Mutating a nanobody against a HigA2-like protein

The binder, a nanobody, covers a patch of helices and adjoining loops where hydrophobic side chains lie among charged ones. This surface belongs to the HigA2-like helix-turn-helix domain-containing protein of a Thiotrichaceae bacterium. All structures and outcomes here are computed predictions, untested by experiment.

Target sequence: MTTHQTKSSGNVFADLGIEDSANFKIRAELMMAIDQWVHSSRLKQKDAAEILGIKQSRVSDLVNGKIDKFTVDFLINLLALTEQKVELKIKAA

Starting nanobody: EVQLVESGGGLVQTGDSLRLSCAASGSTISGYQMAWFRQAPGKQRELVARVLSSGNTNYADFAKVRFTISRDTAKQTVYLQMSSLRPEDTAVYYCAVIGDEYFYWGQGTQVTVSS

The predicted pose of the binder on its target:
Amino acid sequence: MTTHQTKSSGNVFADLGIEDSANFKIRAELMMAIDQWVHSSRLKQKDAAEILGIKQSRVSDLVNGKIDKFTVDFLINLLALTEQKVELKIKAA
Amino acid sequence: EVQLVESGGGLVQTGDSLRLSCAASGSTISGYQMAWFRQAPGKQRELVARVLSSGNTNYADFAKVRFTISRDTAKQTVYLQMSSLRPEDTAVYYCAVIGDEYFYWGQGTQVTVSS
């Protein structure tokens, strides 16, 4: 594991909570749902791009798991175009 | 950049028709997918109809027969013609432009259908 010693005080936990745990995992799950929709619909990336209203390169980023290029808000909105709904389950720690 | 303003909502009776308008300003909407969504109280926002960048249209099942989406690019406006309205169509209707990184939303227009 390569580490760069970053001195990001209190913000490290906020960033970790958003990017490395819940936020990151939520984005991954939303992206997998859209990817599964592309696969199950037997769509080429060009066709998926037309249906989603985004560039084909963005569809490629999505199916290749480029999580850092997407936000939760954008992904939830894209799911609505695939006729899917998001259900949230929150567990006590 | 793009700002969207919906209009045309109101209180109507079952069986009535309404035409919603969505005026865009700040940037051209030519070449972008545009859509109408609606949100009824206590429900998630749902797609109603969309016009793709190709000009092709697509509708949710509940809207296929009764609603028509159209675009006037010269006026930078998207319309939703709603016919045979039912109480179940009561919702806030939102216009959206689908960008590569963001959806751009209007503030919504209320449609209320009384029985």

Numbering is sequential along each chain, without an antibody scheme. Each variant is made from, and compared with, the best design so far, called the incumbent.

Problem. How would S54R, in CDR2, change the binder's engagement with the target?

Solution. It weakens predicted engagement. The binder's Ser54 hydrogen-bonds to target Glu50, whereas arginine lies against that glutamate and forms a salt bridge. The charge pair may not repay the cost of immobilizing a long side chain. Serine stays.

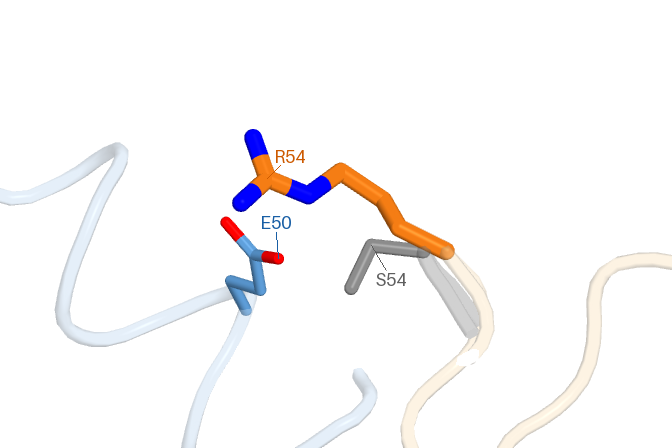
S54R beside target Glu50, with the old side chain gray, the new one orange and the target blue. Only one of the repeated predictions is pictured each time, with dashes for its possible hydrogen bonds; a bond that most other predictions lack is treated as absent in the text.

Problem. Is I98R with E101Q, both in CDR3, a help, a hindrance or neither for binding?

Solution. A large predicted hindrance, so both are dropped. The binder's Ile98 rests on target Gly53, and its Glu101 grazes target Arg58 and Phe74. The variant has no reliable modelled placement. Burying arginine could be costly, but neither mutation is tested alone.

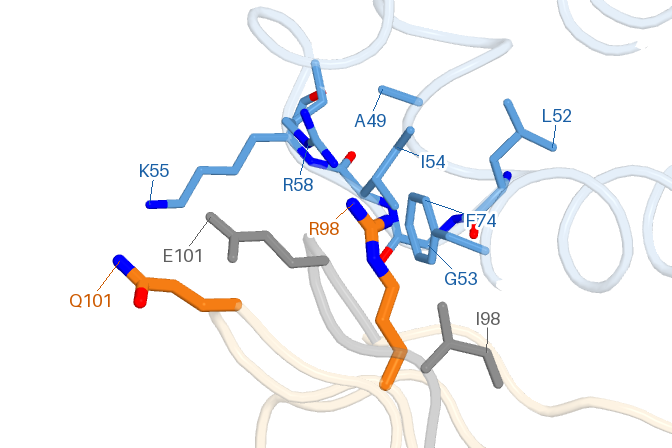
I98R and E101Q laid onto the incumbent's pose, near target Gly53, Arg58 and Phe74.

Problem. Does the CDR3 variant Y102K outperform the incumbent at binding?

Solution. No, they are predicted to perform alike, and the incumbent stays. Tyrosine brushes target Phe74, while lysine finds no lasting partner. The binder's framework gains contacts with target Glu83 and Lys85, but its Gln33 and Arg50 lose contacts with target Gly53, Ile51 and Leu81. These shifts may cancel.

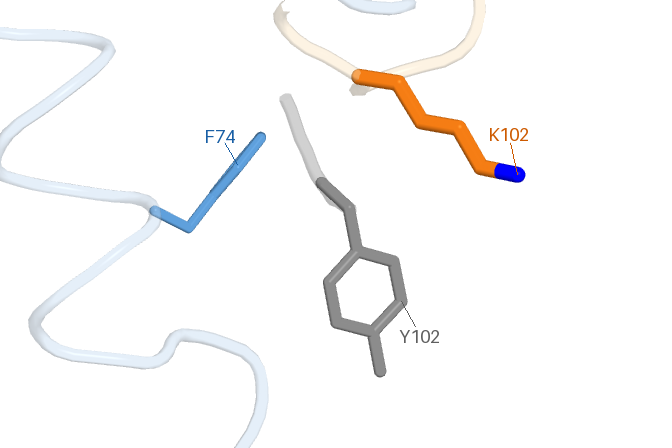
Y102K beside target Phe74.

Problem. Does L52S, in CDR2, give the target a stronger partner than the incumbent?

Solution. No, a weaker one is predicted. The binder's Leu52 only skims target Glu50 and Ile51, yet with serine the binder cannot be placed confidently. Leucine stays, and its bulk perhaps supports this edge of the interface.

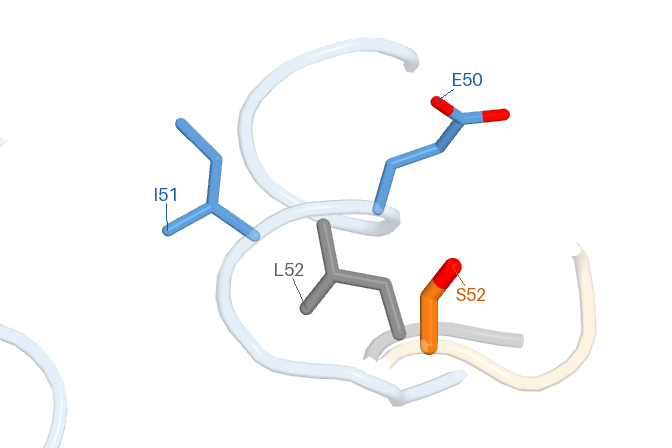
L52S beside target Glu50 and Ile51.

Problem. Would R50Y in CDR2 with E101F in CDR3 help or hurt the interaction?

Solution. Hurt, greatly, in the prediction, and neither is kept. The binder's Arg50 hydrogen-bonds to the backbone of target Ile51 and Leu81 and leans on Leu81, while its Glu101 is peripheral. Tyrosine probably cannot reproduce that bridge, though the uncertain pose and paired mutations leave the cause open.

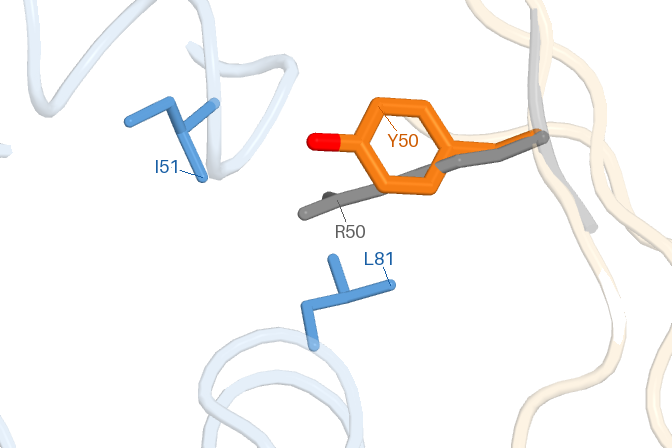
R50Y laid onto the incumbent's pose, near target Ile51 and Leu81.

Problem. How would L52V change engagement with the target?

Solution. It sharply weakens predicted engagement and is discarded. Leucine's light touch on target Glu50 and Ile51 gives way to an unresolved binding mode. Valine is shorter and branches next to the backbone, which may disturb CDR2.

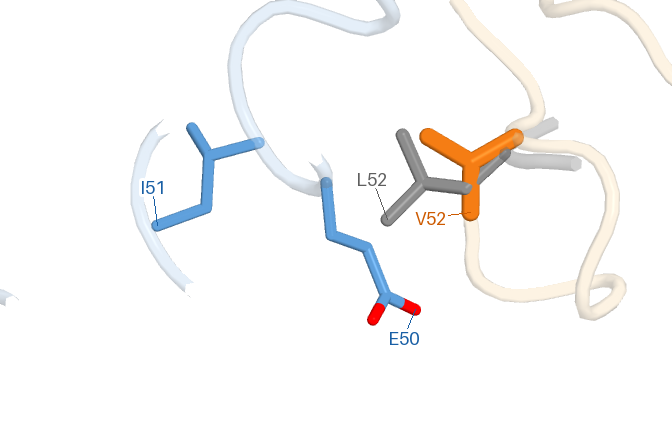
L52V beside target Glu50 and Ile51.

Problem. What is the verdict on G99I, in CDR3: help, hindrance or neither?

Solution. A predicted hindrance, so glycine stays. The binder's Gly99 lightly meets target Gly53, Ile54 and Phe74, but isoleucine holds no steady contact. Despite new bonds elsewhere to target Glu50 and Lys85, the binder's Asp100 loses its packing and hydrogen bond with target Lys55, and its Gln33 leaves target Gly53. The added bulk may displace the loop.

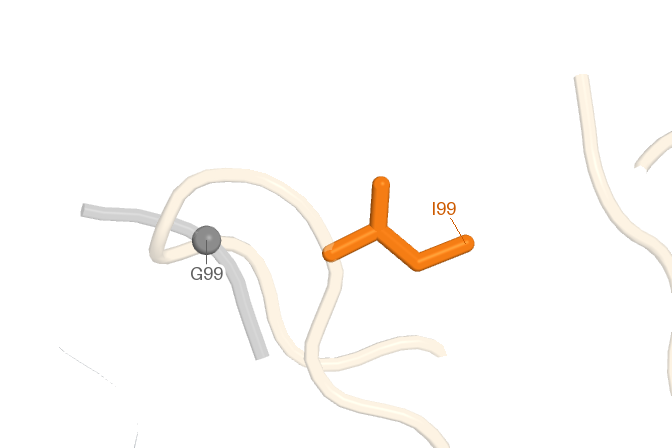
G99I, with no target residue close enough to be drawn.

Problem. Does the CDR1 variant Q33H outperform the incumbent?

Solution. No, it is predicted to underperform badly, and glutamine stays. The binder's Gln33 hydrogen-bonds to the backbone of target Ile51 and sits against target Gly53. Histidine yields no dependable pose, perhaps because its ring cannot put a donor where the flexible amide does.

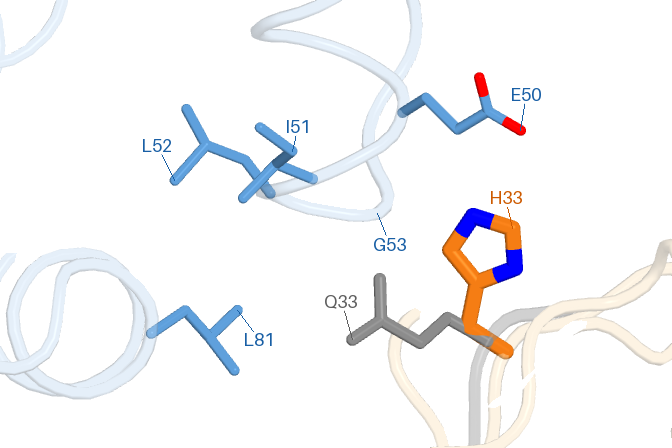
Q33H near target Glu50, Ile51 and Gly53.

Problem. Does L52I give the target a stronger partner?

Solution. No, a far weaker one by prediction, so leucine remains beside target Glu50 and Ile51. The variant has no trustworthy placement. Isoleucine matches leucine in size but branches like valine, suggesting that shape is the difficulty.

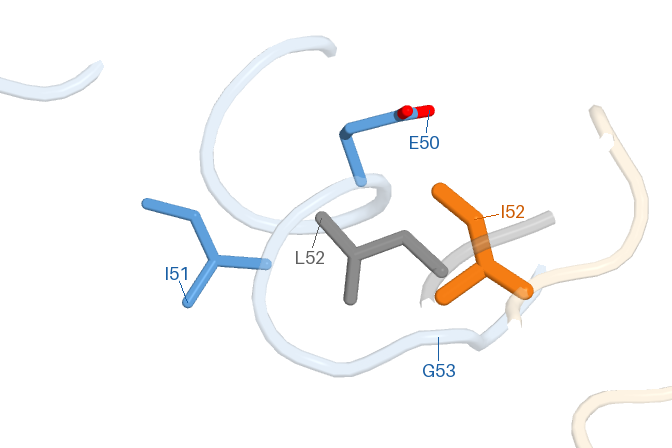
L52I near target Glu50, Ile51 and Gly53.

Problem. Would L52I with the CDR3 mutation F103M help or hurt?

Solution. Hurt, with a large predicted loss, and both are dropped. The binder's Phe103 nestles against target Phe74, Asn77, Leu78 and Leu81, a mostly hydrophobic patch suited to a ring. The variant's pose is uncertain, but L52I does that alone, so methionine's effect is unknown.

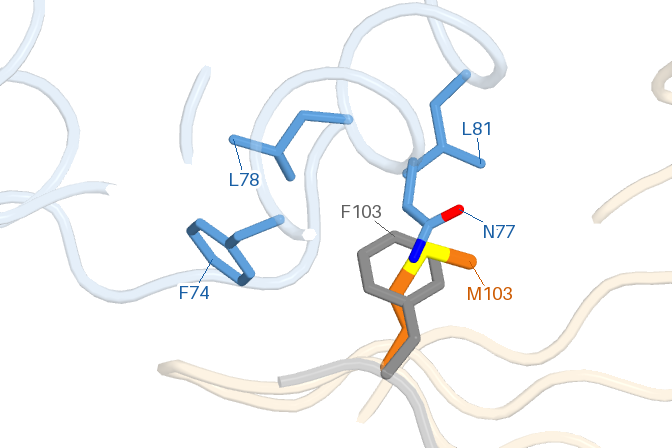
F103M among target Phe74, Asn77, Leu78 and Leu81.

Problem. How would I98L with Y102R change engagement?

Solution. The pair greatly weakens predicted engagement and is not kept. In the incumbent, Ile98 covers target Gly53 and Tyr102 grazes target Phe74, while the variant's contacts cannot be established. Lysine is tolerated at binder position 102, which casts suspicion on I98L without isolating it.

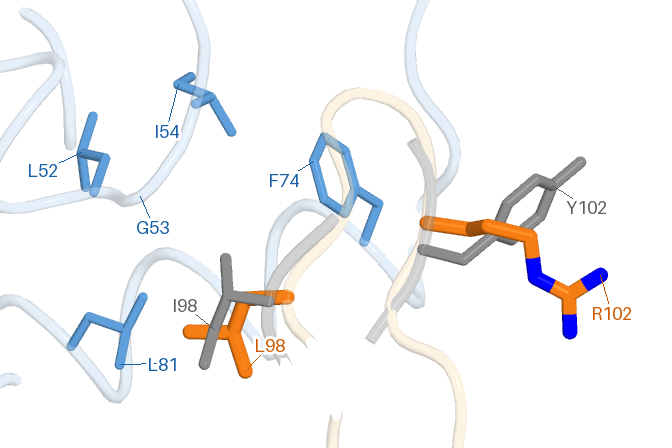
I98L and Y102R near target Gly53, Ile54 and Phe74.

Problem. Is L52I with the CDR3 mutation D100K a help, a hindrance or neither?

Solution. A severe predicted hindrance, leaving the starting design as incumbent. The binder's Asp100 lies against target Lys55, pairs with its charge and hydrogen-bonds to its backbone, while the aspartate's own backbone bonds to target Arg58. Lysine could be repelled here, but the pose is unreliable and L52I alone could explain the loss.

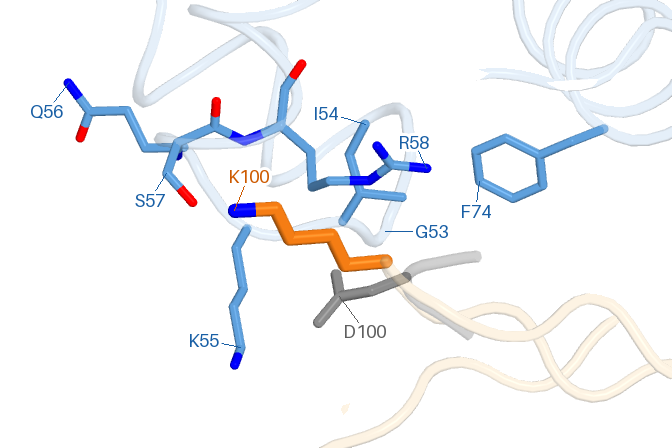
D100K laid onto the incumbent's pose, near target Ile54, Lys55 and Arg58.

Problem. Does the D100E variant outperform the incumbent?

Solution. Yes, it outperforms in the prediction and becomes the incumbent. Glutamate keeps the hydrogen bonds with target Lys55 and Arg58 and the packing on Lys55. It gives up the salt bridge but now also rests on target Ile54, so its extra methylene may improve the fit.

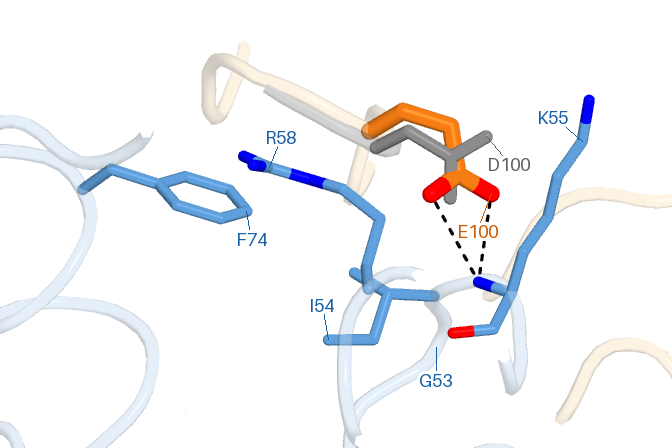
D100E near target Ile54, Lys55 and Arg58.

Problem. Does Y32R in CDR1 with L52Y give the target a stronger partner?

Solution. Yes, a stronger predicted partner, and both carry forward. The incumbent's Leu52 now presses on target Glu50, and tyrosine extends that packing to target Ile51. The binder's Gln33 gains a hydrogen bond to the backbone of target Glu50. Neither residue at binder position 32 makes steady contact, so the broad ring at 52 is the likelier contributor, though it is not tested alone.

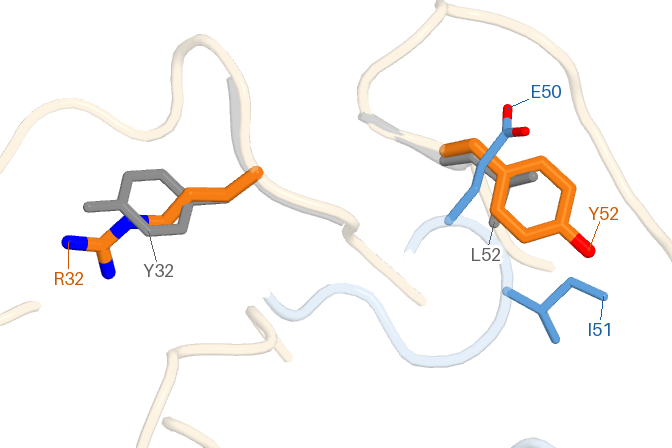
L52Y and Y32R, with target Glu50 and Ile51.

Problem. Would Y102Q help or hurt the interaction?

Solution. Help, according to the prediction, and it joins the incumbent. Glutamine, like tyrosine, only brushes target Phe74, so the contacts do not explain the gain.

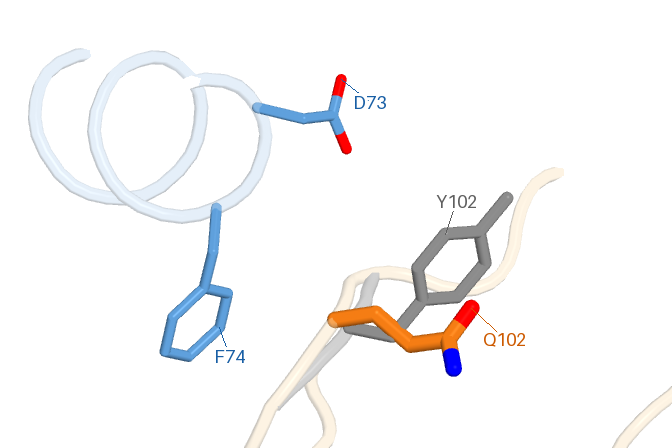
Y102Q beside target Asp73 and Phe74.

Problem. How would E100M change engagement?

Solution. It weakens predicted engagement, so glutamate stays. Methionine preserves the packing on target Ile54 and Lys55 and the main-chain bond to target Arg58, but loses the hydrogen bond to the backbone of Lys55. This site appears to want a good acceptor as well as reach.

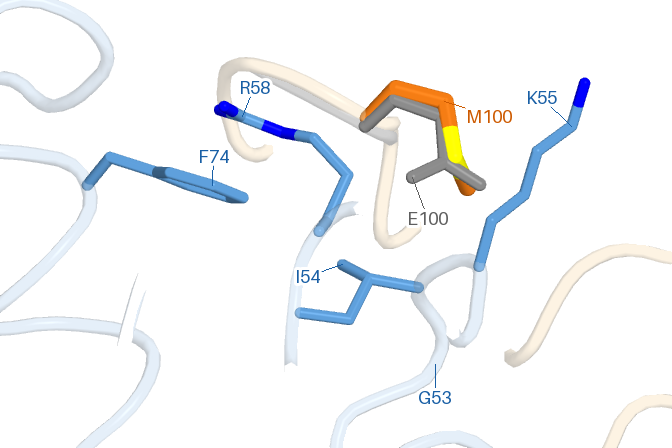
E100M near target Ile54, Lys55 and Arg58.

Problem. Is Q33R a help, a hindrance or neither?

Solution. A large predicted hindrance, and it is dropped. The incumbent's Gln33 bonds to the backbone of target Glu50 and Ile51 and lies against target Gly53. Arginine gives no convincing pose. Like histidine, it can donate hydrogen bonds but probably fits this space poorly.

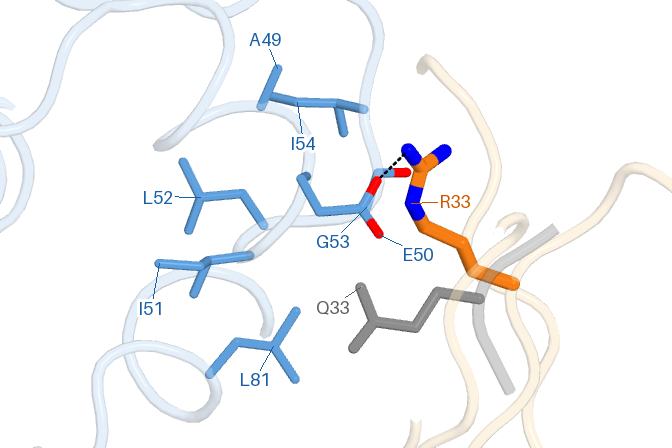
Q33R near target Glu50, Ile51 and Gly53.

The best design overall carries Y32R, L52Y, D100E and Y102Q. Its interface is confidently modelled, and its predicted binding is far better than the starting design's.

Final nanobody: EVQLVESGGGLVQTGDSLRLSCAASGSTISGRQMAWFRQAPGKQRELVARVYSSGNTNYADFAKVRFTISRDTAKQTVYLQMSSLRPEDTAVYYCAVIGEEQFYWGQGTQVTVSS

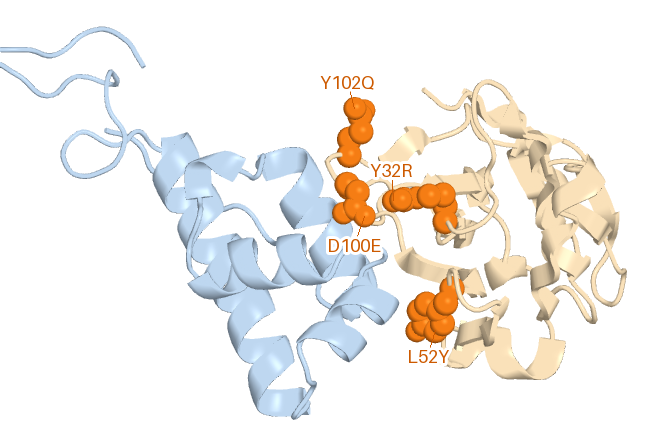
The final complex, with the target pale blue, the binder pale orange and the side chains that differ from the start as orange spheres.

The predictions favor a binder that hydrogen-bonds to this target's backbone: Gln33 to target Glu50 and Ile51, Arg50 to target Ile51 and Leu81, and Glu100, a long acceptor, to target Lys55. Around those bonds, the favored design sets an aromatic Tyr52 over target Glu50 and Ile51, a small polar Ser54 by target Glu50, a hydrophobic Ile98 on target Gly53, and the ring of Phe103 on the helix bearing target Phe74 and Leu78. The binder's framework residues Phe37 and Gln44 meet target Ala80 and Val86, but are never varied. Glutamine is favored at binder position 102 for reasons that remain unclear.

In the binder, the predictions disfavor histidine or arginine at 33, serine and especially valine or isoleucine at 52, arginine at 54, isoleucine in place of Gly99, and methionine at 100. Replacements at 50, 98, 101 and 103 are tried only in pairs, all of which fare badly, so caution there rests on weaker evidence. Overall, close fit and backbone hydrogen bonds seem to count for more than added salt bridges.